# Changing a minibinder against a glutaredoxin domain-containing protein

The target is a glutaredoxin domain-containing protein from Microbacteriaceae.

Target sequence (possibly one domain of the protein): MSASTTPAELPGTVLVYGRVDCTDTQRTRALLERLAVPAEFLDVESDAALAREAARLGGGPRVPVVRFPDGTVEVEPSDELVLDRLGLER

Starting binder sequence: HHHHNPNLSPAERRRIEREIRVLLEHNMRVIMHHRNAKKVLRRLEAEGSRRARRKARRTRRIIRMLLDAHEQLAAHIHFLKDQL

Every structure and binding outcome here is a computed prediction, not a measurement.

## V22R

True or false: relative to the starting design, V22R would favor binding to the target.

Prediction: False; binding would be about the same. Neither valine nor the longer, charged arginine makes lasting contact with the target from this position in the binder's first helix. V22 stays.

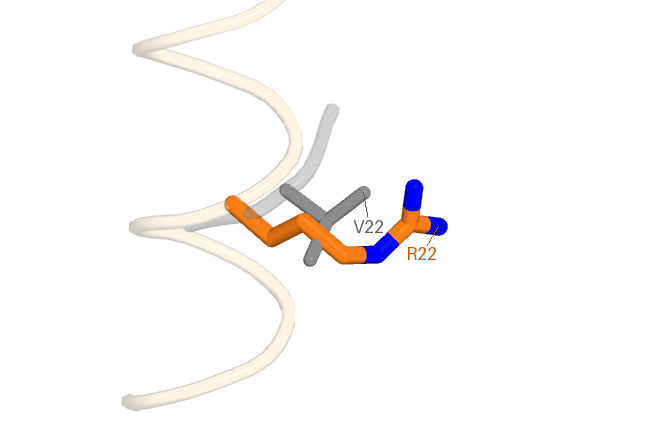
V22R, with the old side chain gray and the new one orange; target residues, blue in these close-ups, are too distant to be drawn here. Only one of the repeated predictions is pictured each time, with dashes for its possible hydrogen bonds; a bond that most other predictions lack is treated as absent in the text.

## H34R

Is H34R positive, negative, or null for affinity?

Prediction: Positive, most likely, and by a large margin. In the binder's first helix, H34 hydrogen-bonds to the backbone of target G87. Arginine keeps that bond and also reaches the backbone of target E89, in the same C-terminal loop. Its long side chain, tipped with hydrogen-bond donors, plausibly suits exposed backbone. Nearby, binder N27 gains a bond to the backbone of target L35, and binder I31 settles against target L86. This mutant becomes the best design so far.

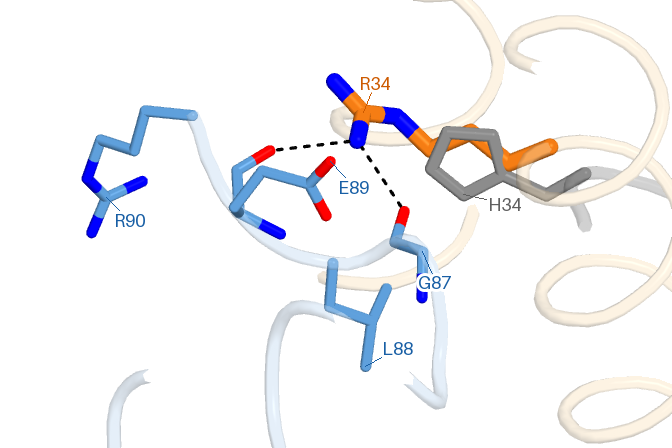
H34R beside target G87, L88, E89 and R90.

## L67F and H78K

Would the mutant with L67F and H78K outcompete the best design so far for the target?

Prediction: No, plausibly it would lose. Both changes lie in the binder's second helix. L67 grazes target L88 and R90, whereas phenylalanine makes no lasting contact. H78 hydrogen-bonds to the backbone of target E33 and R34, and lysine gives up those bonds. Either change could be responsible, and neither is kept.

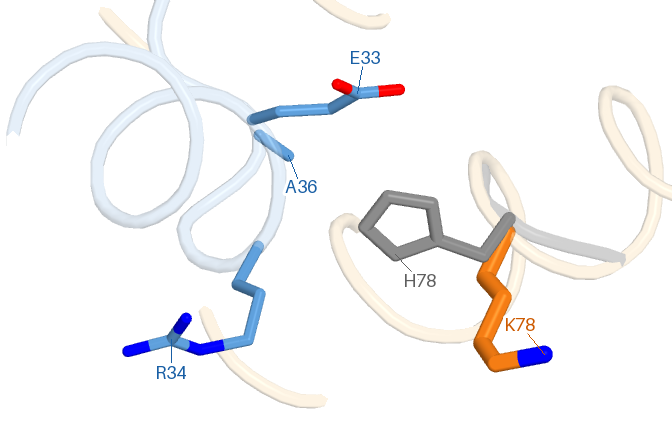
H78K beside target E33, R34 and A36.

## E47D and A69I

True or false: E47D together with A69I would favor binding, relative to the best design so far.

Prediction: True. Yet neither position 47, in the binder's first helix, nor position 69, in its second, holds a contact with the target before or after. Elsewhere, binder M28 now meets target V37, and binder L67 rests against target R90. The effect may be indirect, but the contacts neither explain it nor show which change matters. Both are carried forward.

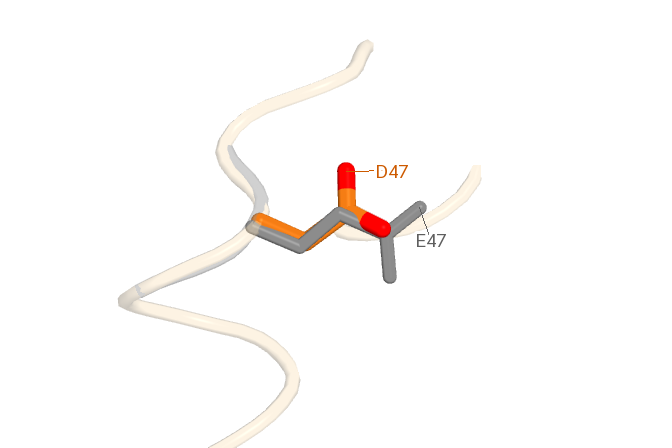
E47D, with the old binder laid onto the new pose and no target residue near enough to draw.

## I77A

Rate I77A as positive, negative, or null for affinity.

Prediction: Null, most likely. I77, in the binder's second helix, lies against target A36, which alanine only brushes. Binder L24 and M28 pick up nonpolar contacts while some contacts with the target's C-terminal loop disappear. A large side chain seems dispensable here, though the best design so far retains I77.

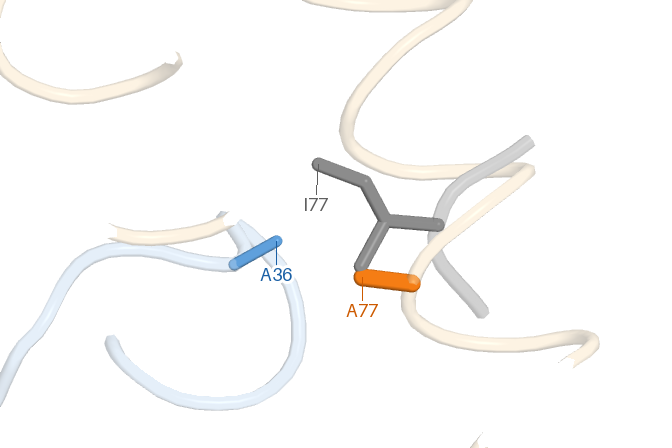
I77A beside target A36.

## L24K and R35K

Would the mutant with L24K and R35K outcompete the best design so far?

Prediction: No, it would probably lose. In the binder's first helix, L24 covers target A36, while lysine shifts to target V37 and P38, bringing a charge to a nonpolar patch. Binder R35 rests against target L86; lysine instead forms a salt bridge with target D70, bonds to the backbone of target R85 and touches target G87.

These new contacts come with losses, including the salt bridge from binder E71 to target R90. The cost cannot be assigned to one change, and both are dropped.

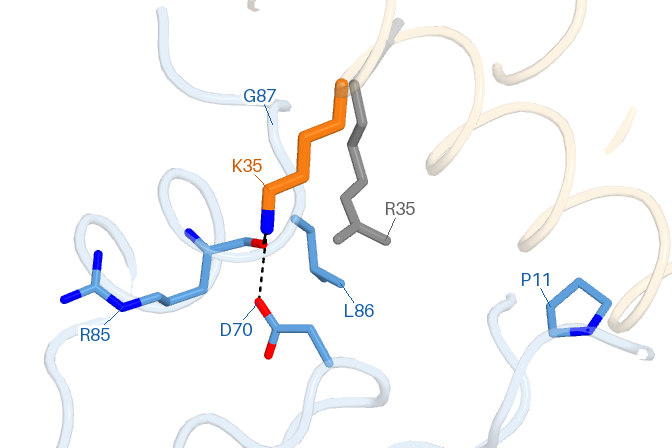
R35K beside target P11, D70, R85, L86 and G87.

## H70A and E71R

True or false: H70A together with E71R would favor binding, relative to the best design so far.

Prediction: False; the pair would disfavor binding. In the binder's second helix, H70 nestles against target L35 and L88, but alanine only skims L88. Binder E71 forms a salt bridge with target R90, where arginine puts one positive charge near another. Lost packing and repulsion are both plausible causes. Neither change is kept.

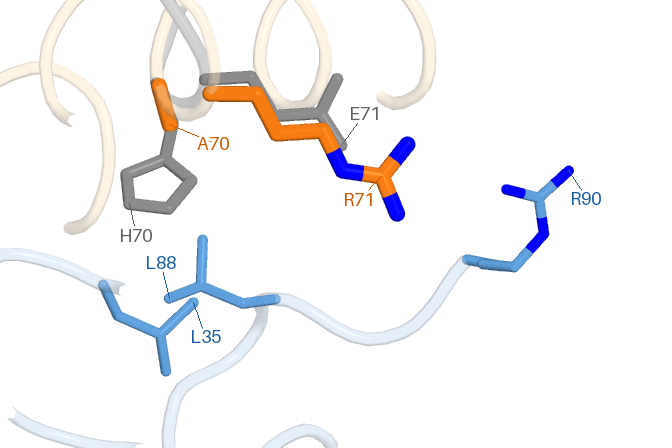
H70A and E71R beside target L35, L88 and R90.

## R29Y and E71R

Is R29Y combined with E71R positive, negative, or null for affinity?

Prediction: Negative, most likely. R29, in the binder's first helix, touches target L10, and tyrosine does not. Binder R71 this time makes no lasting contact, so the salt bridge to target R90 is again missing. Two weaker mutants sharing E71R cast suspicion on that change, although neither isolates it. The pair is discarded.

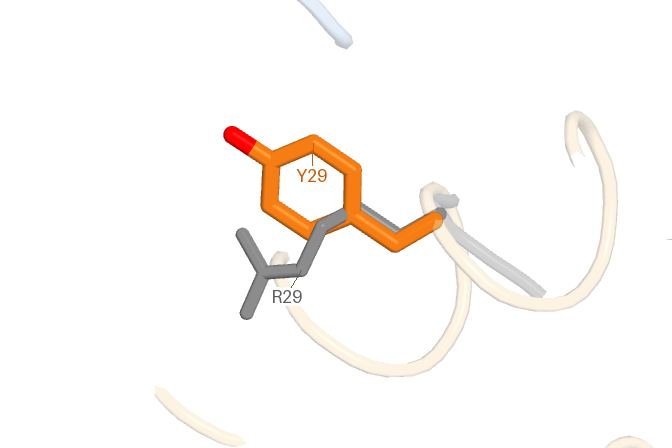
R29Y, with the old binder laid onto the new pose and no target residue near enough to draw.

## A74F

Would the A74F mutant outcompete the best design so far?

Prediction: Plausibly not; they look evenly matched. A74, in the binder's second helix, lightly touches target R34, L35 and A36. Phenylalanine presses more fully against target R34 and L35, while binder M28 loses target V37. There appears to be room for a ring, but no net benefit from it. A74 stays.

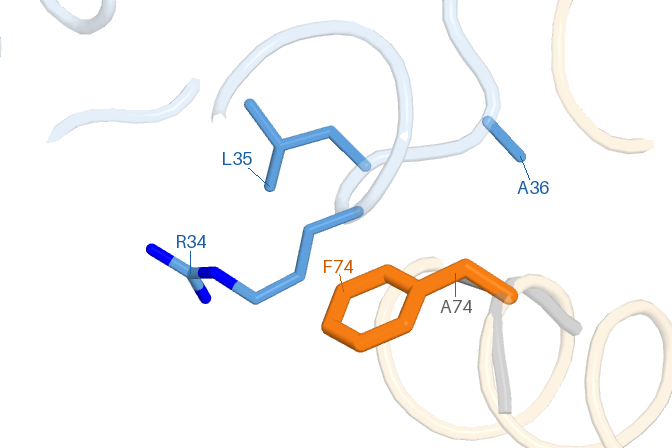
A74F beside target R34, L35 and A36.

## R29I

True or false: R29I would favor binding, relative to the best design so far.

Prediction: False; binding would be essentially unaffected. Like tyrosine, isoleucine gives up the contact between binder R29 and target L10. That contact therefore seems to matter little, which points further toward E71R as the problem in the earlier pair. R29 stays.

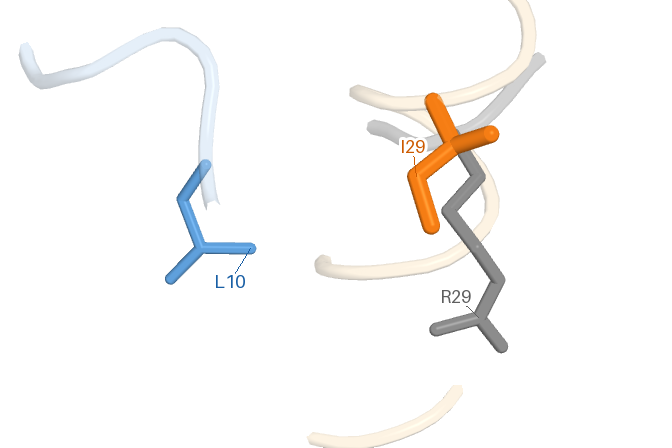
R29I beside target L10.

## K38S

Rate K38S as positive, negative, or null for affinity.

Prediction: Strongly negative, most likely. K38, in the binder's first helix, forms a salt bridge with target E89. Serine is short and uncharged, and makes no lasting contact with the target. The size of the drop suggests that lysine's reach and charge help hold this acidic part of the C-terminal loop. K38 stays.

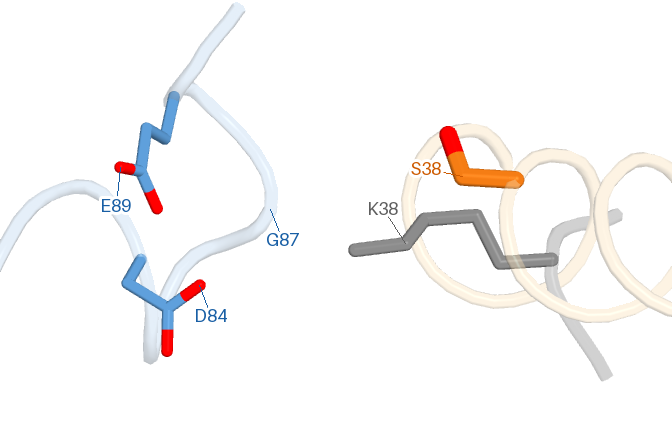
K38S beside target D84, G87 and E89.

## H78N

Would the H78N mutant outcompete the best design so far?

Prediction: Yes, plausibly it would. Binder H78 both leans on target E33 and R34 and hydrogen-bonds to their backbone. Asparagine keeps the bonds without the packing, and binder A74 sits more firmly against target L35. A compact, neutral amide may fit the end of this target helix better than a ring does. Lysine, tried earlier alongside L67F, makes neither bond. H78N is carried forward.

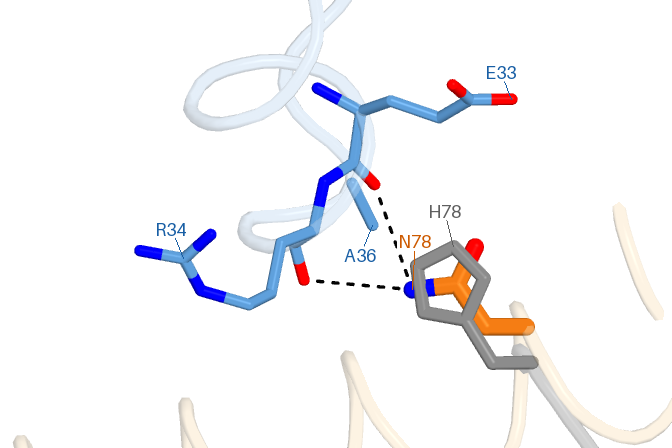
H78N beside target E33, R34 and A36.

## I31L

True or false: I31L would favor binding, relative to the best design so far.

Prediction: False; it would strongly disfavor binding. I31, in the binder's first helix, touches both target P11 and L88, whereas leucine keeps only L88. Binder M28 also loses target P11, and binder L67 loses target L88 and R90. Leucine has the same size as isoleucine but branches farther from the backbone, so shape is the likely issue. I31 stays.

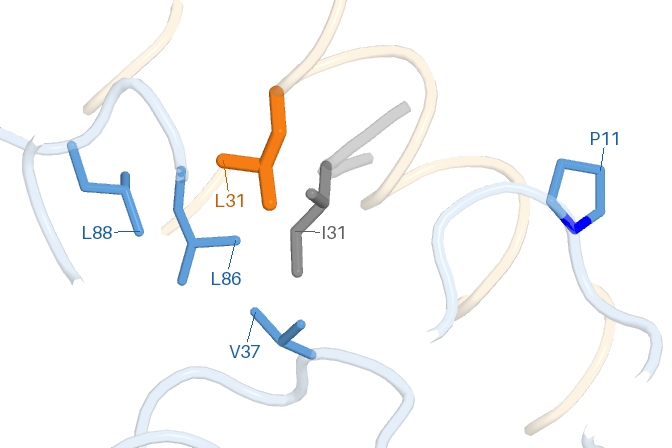
I31L beside target P11, V37, L86 and L88.

## R34M and I77V

Is R34M combined with I77V positive, negative, or null for affinity?

Prediction: Negative, most likely, and by a wide margin. In the best design so far, binder R34 bonds to the backbone of target G87 and E89 and also forms a salt bridge with E89. Methionine can do neither and lies against target L88 instead. Binder V77 preserves the contact with target A36. Since even alanine is tolerated at 77, R34M is the likelier cause, though it is not tested alone. Both changes are dropped.

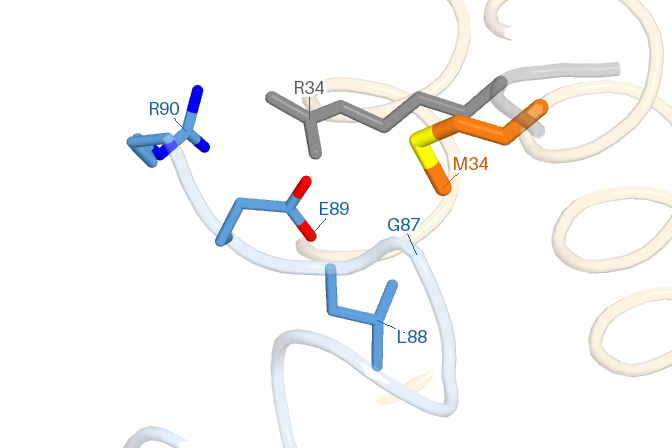
R34M beside target G87, L88, E89 and R90.

## R35H and E71D

Would the mutant with R35H and E71D outcompete the best design so far?

Prediction: No, plausibly it would lose by a long way. Binder R35 bonds to the backbone of target R85 and rests against target L86, while the shorter histidine hardly reaches R85. Binder D71 retains the salt bridge to target R90, and binder N78 loses its bond to target E33. The contacts point more toward R35H, but a cost from shortening the acid cannot be excluded. Neither change is kept.

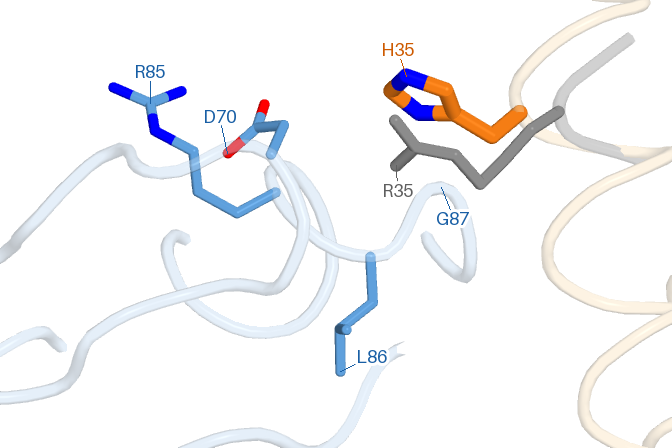
R35H beside target D70, R85, L86 and G87.

## L67K

True or false: L67K would favor binding, relative to the best design so far.

Prediction: False; it would disfavor binding sharply. Binder L67 lies against target L88 and R90, and lysine holds on to neither. Binder E71 also loses its salt bridge to target R90, and binder R34 its bond to the backbone of target E89. A positive charge probably suits neither the leucine nor the arginine it faces. Phenylalanine also fails to make contact here, suggesting that fit matters as well as nonpolar character. L67 stays.

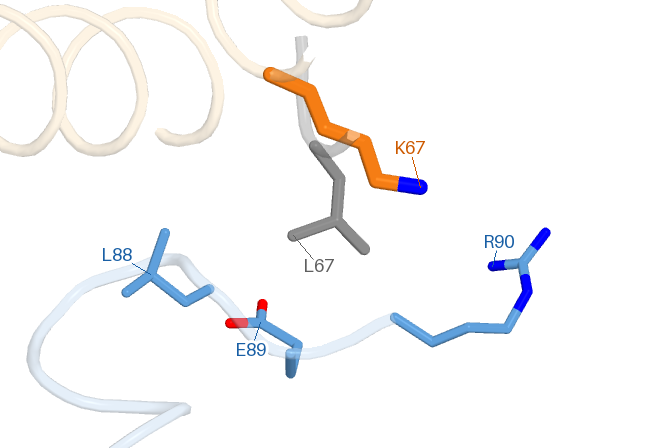
L67K beside target L88, E89 and R90.

## R34H

Rate R34H as positive, negative, or null for affinity.

Prediction: Strongly negative, most likely. The binder's original histidine keeps the backbone bond to target G87 and touches target G87 and L88, but loses both the hydrogen bond and the salt bridge to target E89. Binder N27, M28 and R35 also lose contacts. This mirrors the earlier gain from H34R, and binder R34 stays.

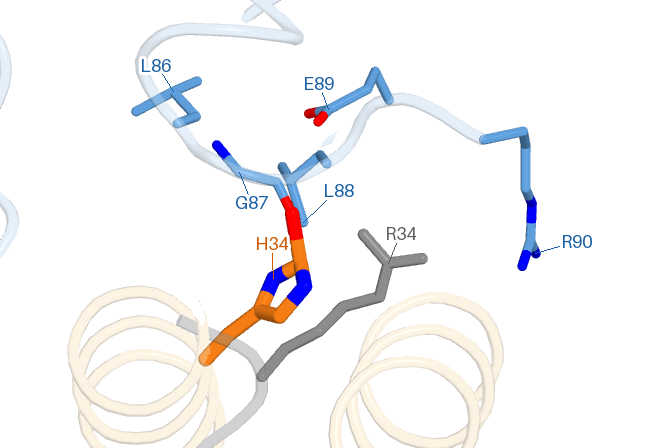
R34H beside target L86, G87, L88, E89 and R90.

## R34S

Would the R34S mutant outcompete the best design so far?

Prediction: Plausibly not; they look evenly matched. Like histidine, serine bonds to the backbone of target G87 and gives up target E89. Here, however, binder K38 trades its salt bridge for a bond to the backbone of target E89, and binder L67 gains a backbone hydrogen bond to target R90.

Arginine is thus not indispensable. A small polar residue may let its neighbors take over in a way that histidine's ring does not. With no predicted gain, binder R34 stays.

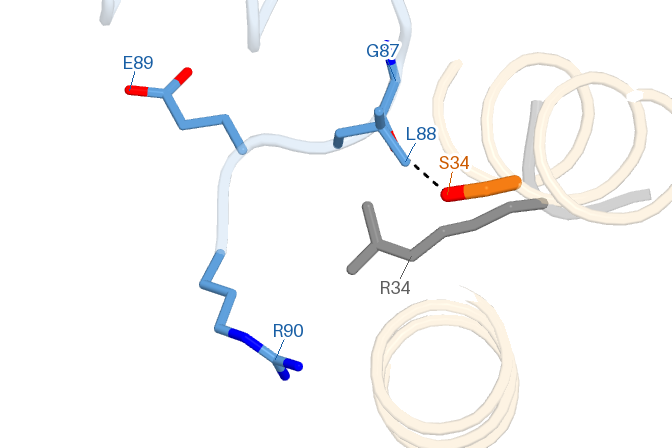
R34S beside target G87, L88, E89 and R90.

## The final design and what this target wants

The best design overall carries H34R, E47D, A69I and H78N. It is predicted to bind far better than the starting design, with a confidently modelled interface.

Final sequence: HHHHNPNLSPAERRRIEREIRVLLEHNMRVIMHRRNAKKVLRRLEADGSRRARRKARRTRRIIRMLLDIHEQLAAHINFLKDQL

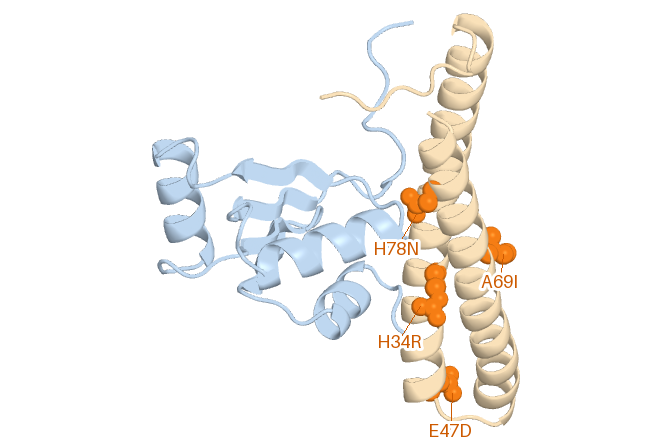
The final complex, with the target pale blue, the binder pale orange and the side chains that differ from the start as orange spheres.

The predictions favor a binder that holds the target's C-terminal loop with polar side chains and well-fitted nonpolar ones. The clearest support is for binder K38 reaching target E89, I31 fitting between target P11 and L88, and L67 lying against target L88 and R90. At binder position 34, arginine is favored and serine does about as well, both bonding to the loop's backbone. Changes made in pairs suggest, less firmly, keeping binder R35 by target R85 and L86, H70 against target L35 and L88, and E71 opposite target R90.

At the end of the target helix bearing E33 and R34, the predictions favor a compact hydrogen-bonding asparagine at binder position 78. Alongside it, binder N27 bonds to the backbone of target L35 and A36, while binder L24, M28 and M32 cover target A36 to P38 and E9 to P11. Of these supporting residues, only L24 is varied, and only in a pair.

Binder positions 22, 29, 74 and 77 tolerate the single changes tried, and D47 with I69 is favored for reasons the contacts leave open. The predictions argue against histidine and probably methionine at binder position 34, serine at 38, leucine at 31, and positive charge at 67 or, probably, 71.